# Nanobody mutations at the helical face of KhpA

The target is the RNA-binding protein KhpA, or one domain of it: MLEEALEHLVKGIVDNPDDVQVASRNLRRGRVLEVRVHPDDLGKVIGRNGRTARALRTVVGAIGGRGVRVDLVDVDHVR

The starting binder is a nanobody (VHH): QVQLQESGGGLVQAGGSLRLSCKASGIILSRYPSTWYRQAPGKERELVALITPDGFTLTVDSVKGRFTISRDNVQNTVYLEMNNLKPEDTAVYYCNALKITTGTEYWGQGTQVTVSS

Predicted structure:
């Protein structure tokens, strides 16, 4: 549900919605939602001065509580 | 000029139903995520339901199965259908729209929902 909500939100922002993937990982410090997008879309998801990423994190935090983080995963670092 | 106006609140007996409306002007609701929040006296404002531009909906666990969010794009209105209301649902309910690309939030002034036992 939370992953799915975040996926729908990100698909509405990017030029390549079919490349959007959201995965959940459970860590000791809480749950992390990892967002992958087409490399050309990473800037759109971050937004000027990080404002878009901050808005996404605010909504996710409102739904999932303080133990949930959002990571925008660089494809080079994923592998 | 962006305005969000909530309506449909009121006093209702426990087990009853209400339908809240959030009519927008100056913004096209179907282009942005819309949410309903509520704030009970002495508590923090909490998200209750969300609808995305492409129509995905989510409700929080405390109201799951009782509340339904929907949107009418022709009327530029978001709804919250509330069924089987409980006294703990008593709050001011606020409509919110978020321009994710700019981080700008728009809020209505709220509508009071009071559920008596």
């Amino acid at each position: 549900m939370l992953e799915e909500a975040l996926e729908h939100l990100v698909k509405g922002i990017v030029d390549n919605p079919d490349d959007v993937q959201v995965a959940s990982r459970n860590l000791r410090r809480g749950r992390v939602l990892e967002v992958r997008v087409h490399p050309d879309d990473l800037g759109k998801v971050i937004g000027r001065n990080g404002r878009t990423a901050r808005a996404l994190r605010t909504v996710v935090g409102a739904i999932g509580g303080r133990g949930v983080r959002v990571d925008l995963v660089d494809v080079d670092h994923v592998r | 000029q962006v305005q969000l106006q909530e309506s449909g609140g009121g006093l209702v007996q426990a087990g009853g139903s209400l339908r809240l409306s959030c009519k927008a002007s100056g913004i096209i609701l179907s282009r942005y995520p819309s949410t309903w929040y509520r704030q009970a006296p002495g508590k923090e404002r909490e998200l209750v339901a969300l609808i995305t531009p492409d129509g995905f909906t989510l409700t929080v666990d405390s109201v799951k199965g009782r509340f339904t969010i929907s949107r009418d794009n022709v009327q530029n209105t978001v709804y919250l259908e509330m069924n089987n209301l409980k006294p703990e649902d008593t709050a001011v309910y606020y409509c919110n729209a978020l321009k994710i690309t700019t981080g700008t939030e728009y809020w209505g002034q709220g509508t009071q929902v009071t559920v008596s036992s």

The site is mostly helical, with hydrophobic target residues (L9, I13, A55, L56, V59, A62, I63) bordered by polar ones (E4, H8, R51, T52). The binder's CDR2 lies against target E4, A5, H8 and L9, its CDR3 reaches target I13, T52 and L56, and its framework L47 meets target A62 and I63.

All structures and binding outcomes here are predictions, with no affinity measurements behind them. Each variant is built on and compared with the reference, the best design so far. Numbering is sequential along each chain, and residues are the binder's unless assigned to the target.

## F56P + I100V

With F56P + I100V, the predicted complex seems far more loosely bound. No reliable pose emerges. In the reference, F56 covers target E4, A5 and H8, while I100 contacts target L9, I13 and L56. Shrinking both plausibly weakens two anchors at once.

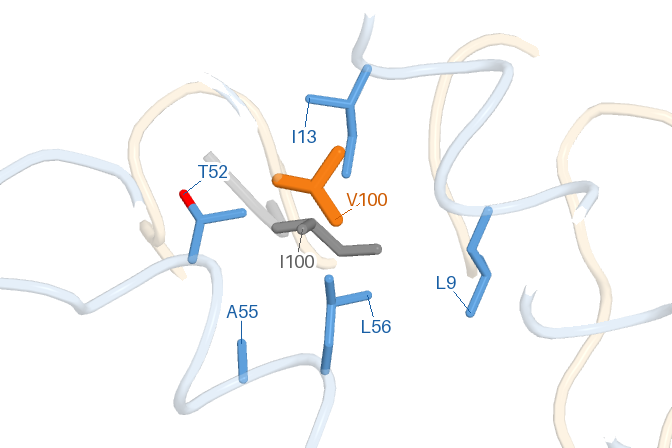
I100V beside target L9, I13 and L56, with the old side chain gray, the new one orange and target residues blue. These views use one predicted model apiece and draw its polar contacts as dashes; the discussion ignores those that don't recur across predictions.

## P33K + T52S

Once P33K + T52S is made, the binder is expected to grip far more loosely. Its placement becomes uncertain. Lysine brings charge where proline touched the target's hydrophobic L9, and serine lacks a methyl group beside target H8 and L9; either could hurt.

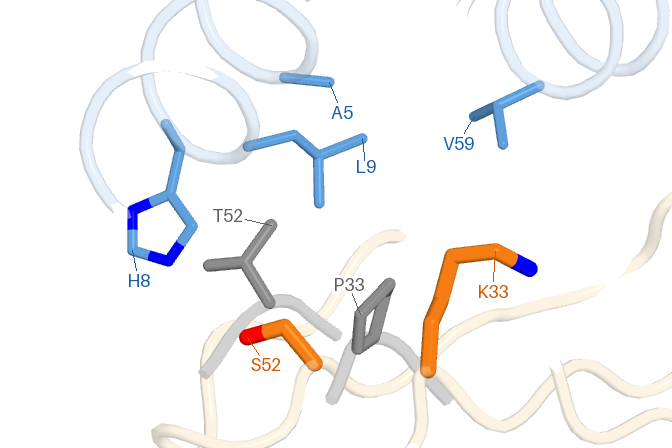
T52S and P33K with target A5, H8, L9 and V59.

## L50Q + G103M

Predicted binding places L50Q + G103M far below the reference. L50 only grazed target V59 and I63, and G103 target R51 and A55, yet the variant finds no dependable pose. Glutamine may be too polar for its surroundings, or methionine too bulky.

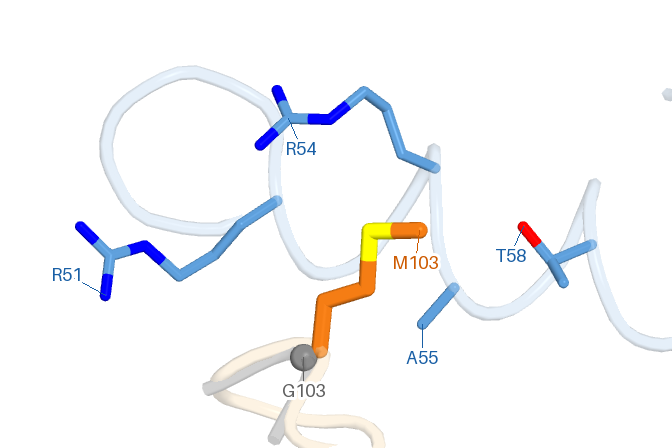
G103M near target R51, R54, A55 and T58.

## D54T + T101G

It would seem that D54T + T101G leaves predicted affinity much lower. T54 still hydrogen-bonds to target H8, but G101 loses the backbone bond to target T52, and I100 leaves target L9 and L56 despite gaining T52. Glycine's flexibility may unsettle CDR3.

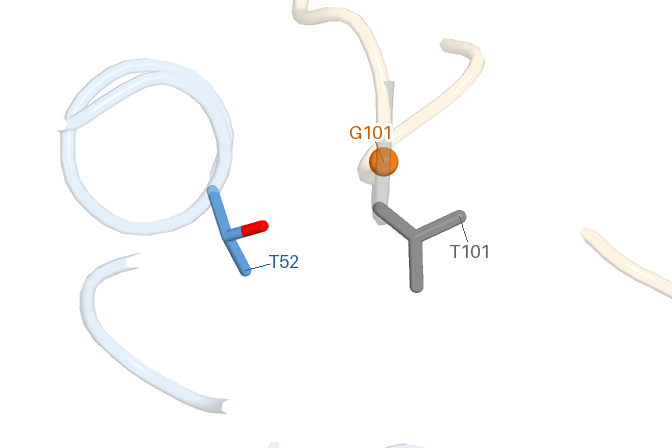
T101G beside target T52.

## T52V + G103K

With T52V + G103K, the modelled complex seems much looser. No binding position is trustworthy. Valine removes a hydroxyl beside target H8, while lysine puts positive charge near target R51, where repulsion is plausible.

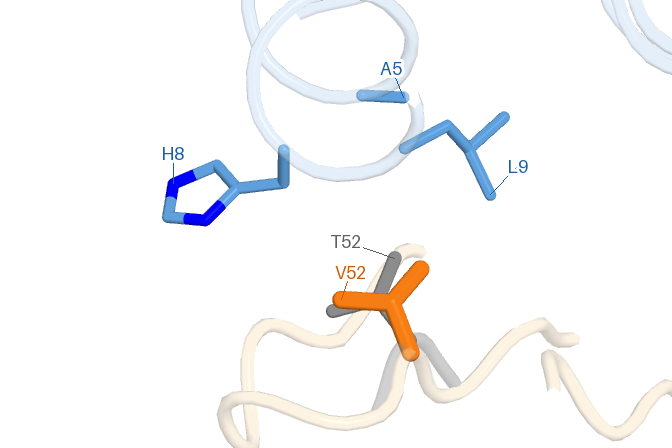
T52V with target A5, H8 and L9.

## D54I + F56Y

After D54I + F56Y, the predicted grip is far weaker. Y56 keeps the ring contacts and adds hydrogen bonds to target E4 and the target's M1 backbone. I54 touches target H8 but cannot hydrogen-bond to it, a loss that may outweigh those gains.

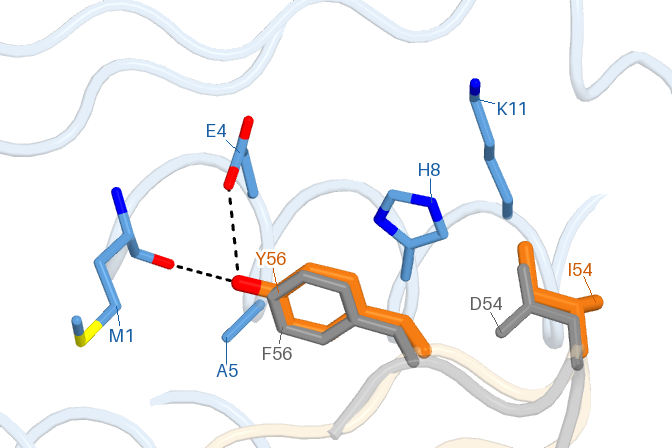
F56Y and D54I among target M1, E4, A5, H8 and K11.

## F56N + G103L

F56N + G103L falls far below the reference in predicted binding. The pose is unresolved. Asparagine offers little of phenylalanine's flat surface to target E4, A5 and H8, and leucine may crowd target R51 and A55.

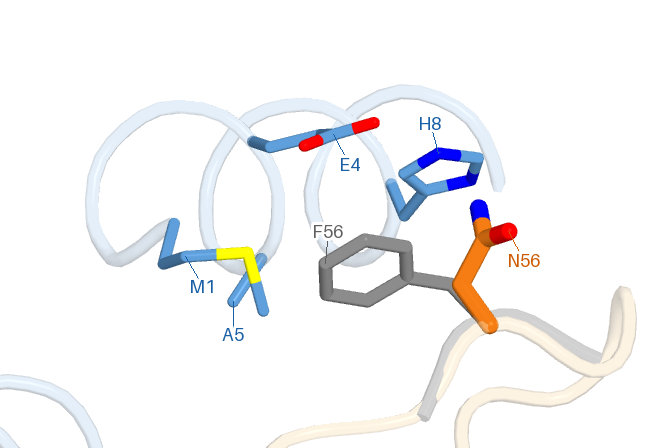
F56N laid onto the reference pose, near target E4, A5 and H8.

## L58Y + G103N

L58Y + G103N appears to raise predicted affinity. Y58 keeps leucine's contact with target I63 and also reaches target M1. N103 rests against target R51 and A55, which glycine hardly reached. Both add contact, so credit cannot be divided. This variant becomes the reference.

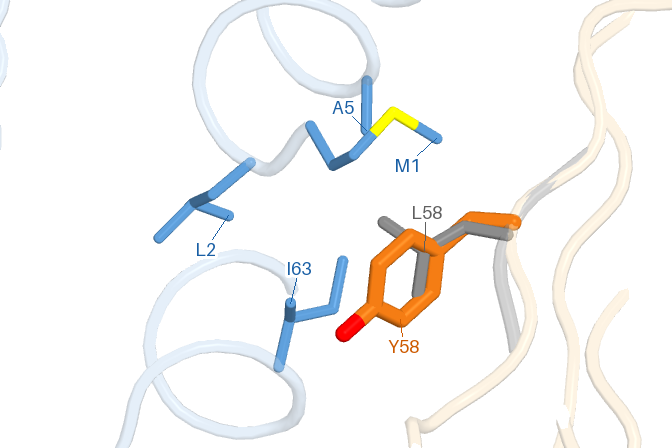
L58Y with target M1, L2, A5 and I63.

## P53I + D54N

With P53I + D54N, the predicted complex seems more loosely bound. I53 brushes target G12, and N54 preserves the hydrogen bond to target H8. L98 loses target A55, but L50 gains target L9 and Y58 gains target A5. These contacts do not clearly explain the decline.

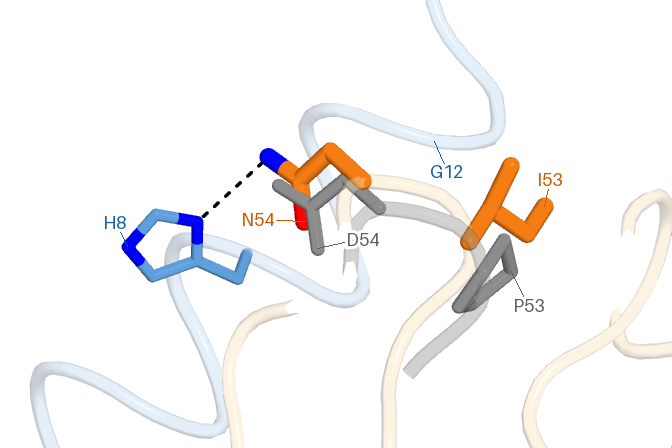
D54N and P53I beside target H8 and G12.

## F56Q + L98I

Once F56Q + L98I is made, the binder should hold far more loosely, by prediction. No convincing pose remains. A polar chain again replaces the ring over target E4, A5 and H8, while isoleucine's branching may disturb position 98's fit against target A55.

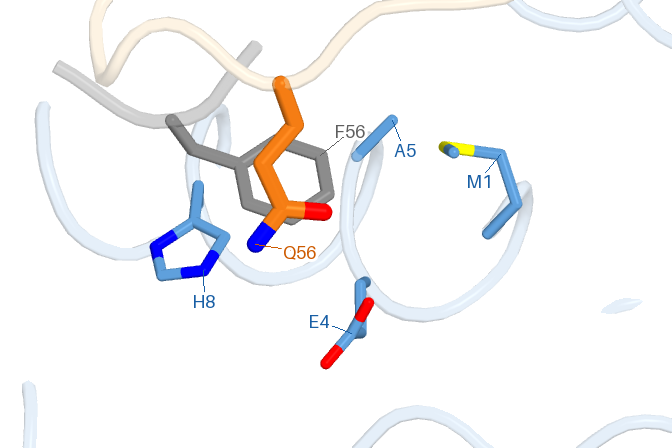
F56Q near target M1, E4, A5 and H8.

## P33V + P53I

Predicted binding places P33V + P53I above the reference. V33 retains target L9, and I53 skims target G12. L50 gains target I63, while L98 loses target A55 and I100 loses target L9. Replacing two prolines may let the loops settle differently, though the contacts show no obvious advantage. Both mutations carry forward.

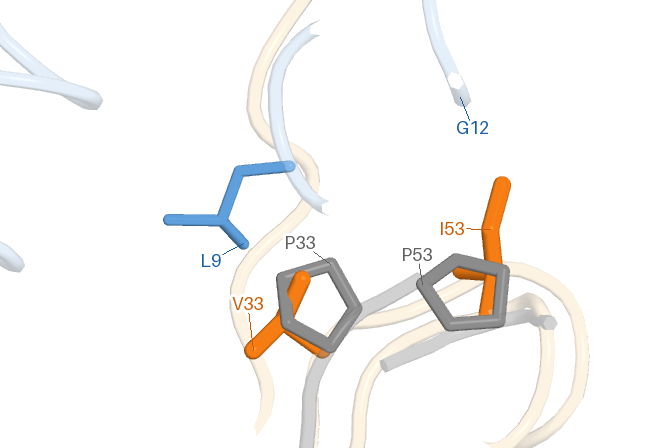
P33V and P53I with target L9 and G12.

## F56Y + Y58D

It would seem that F56Y + Y58D lowers predicted affinity. Y56 matches phenylalanine's contacts, but D58 gives up target I63 and only grazes target M1 and A5. A short, charged side chain probably suits this nonpolar patch poorly.

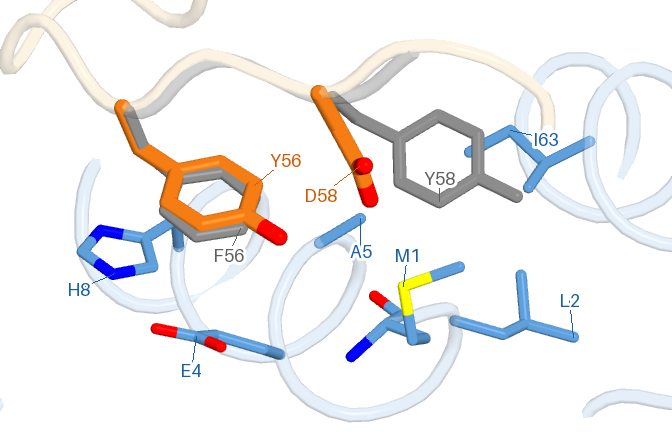
F56Y and Y58D among target M1, E4, A5, H8 and I63.

## F56N + I100S

With F56N + I100S, the computed complex seems far less stable. The binder has no reliable placement. Besides losing the ring at 56, it offers a small polar serine where isoleucine met the target's hydrophobic I13, A55 and L56.

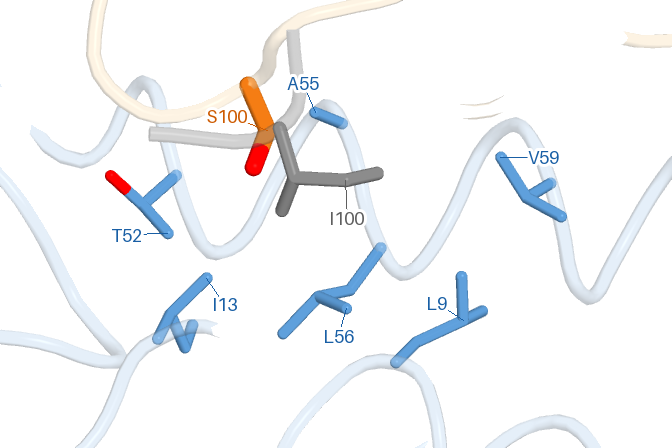
I100S laid onto the reference pose, near target I13, A55 and L56.

## Y58F + T102P

After Y58F + T102P, the expected grip is much looser. F58 keeps target I63 but loses target M1, and P102 leaves target R51. T101 loses target I13 and its backbone bonds to target R51 and T52, suggesting that proline distorts the loop.

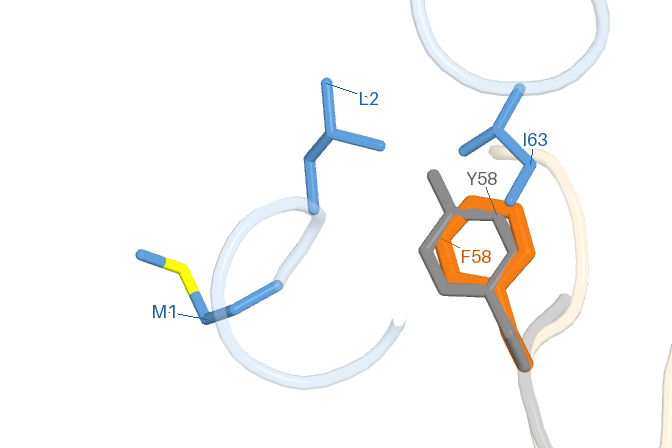
Y58F with target M1, L2 and I63.

## D54N + I100L

D54N + I100L ranks above the reference in predicted binding. N54 keeps the hydrogen bond to target H8, with less packing. L100 retains target I13, A55 and L56, adding target L9 and a backbone bond to target T52. L98 regains target A55, while L50 slips from target I63. Leucine's shape may fit better, though its effect is not isolated. This becomes the reference.

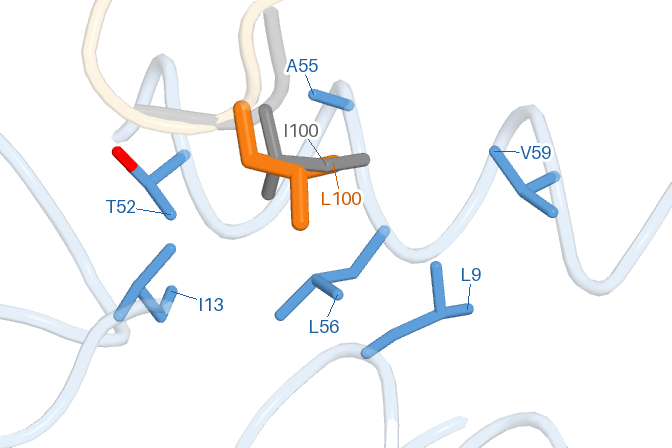
I100L among target L9, I13, T52, A55 and L56.

## V33M + L50I

V33M + L50I appears to leave predicted affinity far lower. M33 reaches target V59 as well as L9, and I50 engages target I63. However, binder T52 loses target H8 and L9, and Y37 loses target A62. The new side chains may prop the surfaces apart.

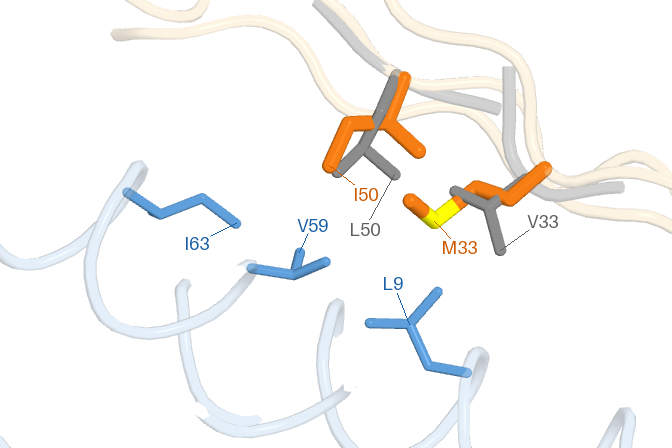
V33M and L50I with target L9, V59 and I63.

## F56V + Y58W

With F56V + Y58W, the modelled complex seems far more loosely bound. W58 keeps tyrosine's contacts and hydrogen-bonds to the target's M1 backbone, but V56 touches only target H8. N54's bond to target H8 and T101's to target R51 disappear. The new bond apparently cannot offset these losses.

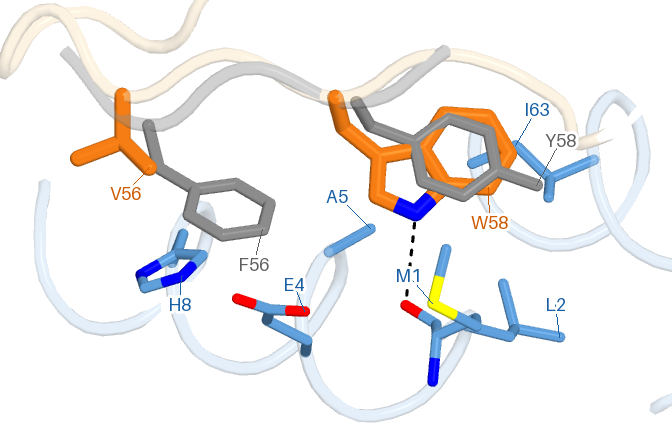
Y58W and F56V among target M1, E4, A5, H8 and I63.

## L98Y + T102L

Once L98Y + T102L is made, the predicted hold is much weaker. Y98 adds target T58 to its contact with A55, while L102 nearly leaves target R51. The pose shifts, and L100 loses target L56 and its backbone bond to target T52. Extra bulk may displace CDR3.

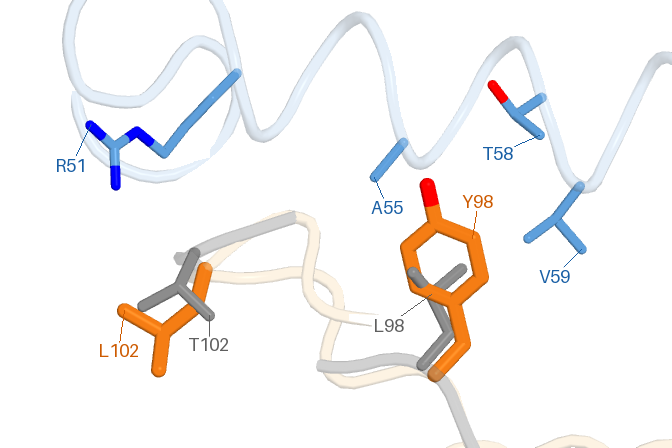
L98Y and T102L near target R51, A55, T58 and V59.

## What KhpA wants from a binder

The best design carries P33V + P53I + D54N + L58Y + I100L + G103N: QVQLQESGGGLVQAGGSLRLSCKASGIILSRYVSTWYRQAPGKERELVALITINGFTYTVDSVKGRFTISRDNVQNTVYLEMNNLKPEDTAVYYCNALKLTTNTEYWGQGTQVTVSS

It is predicted to bind far better than the start, with a confidently modelled interface.

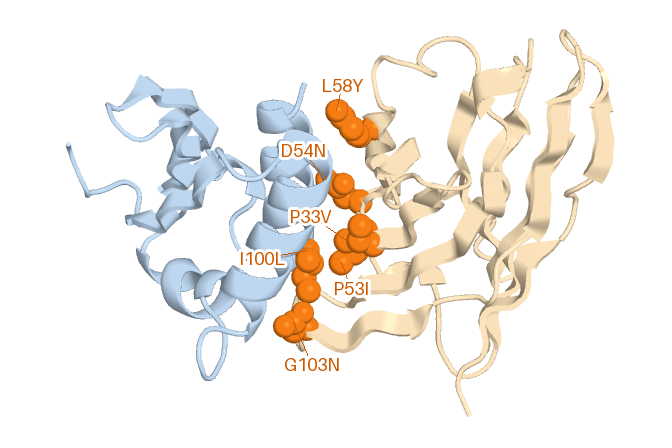
The final complex, with the target pale blue, the binder pale orange and changed side chains as orange spheres.

Because mutations came in pairs, individual preferences are inferences. In CDR2, the predictions favor phenylalanine at 56 over target E4, A5 and H8, tyrosine at 58 spanning target M1, A5 and I63, and a hydrogen-bonding residue such as asparagine at 54 for target H8. V33 and binder T52 provide compact contacts with target L9, while framework Y37 and L47 cover target A62.

In CDR3, they favor leucine at 100 against target L9, I13, A55 and L56, with threonines at 101 and 102 in a loop whose backbone bonds to target R51 and T52. L98 and the small, neutral N103 complete the contact with target A55.

The predictions argue against losing the ring at 56, putting charge beside hydrophobic patches, shrinking 100, or introducing glycine at 101 or proline at 102. Added contacts repeatedly accompany weaker predicted binding when existing ones are lost, so extra bulk at 33 or 98 deserves caution.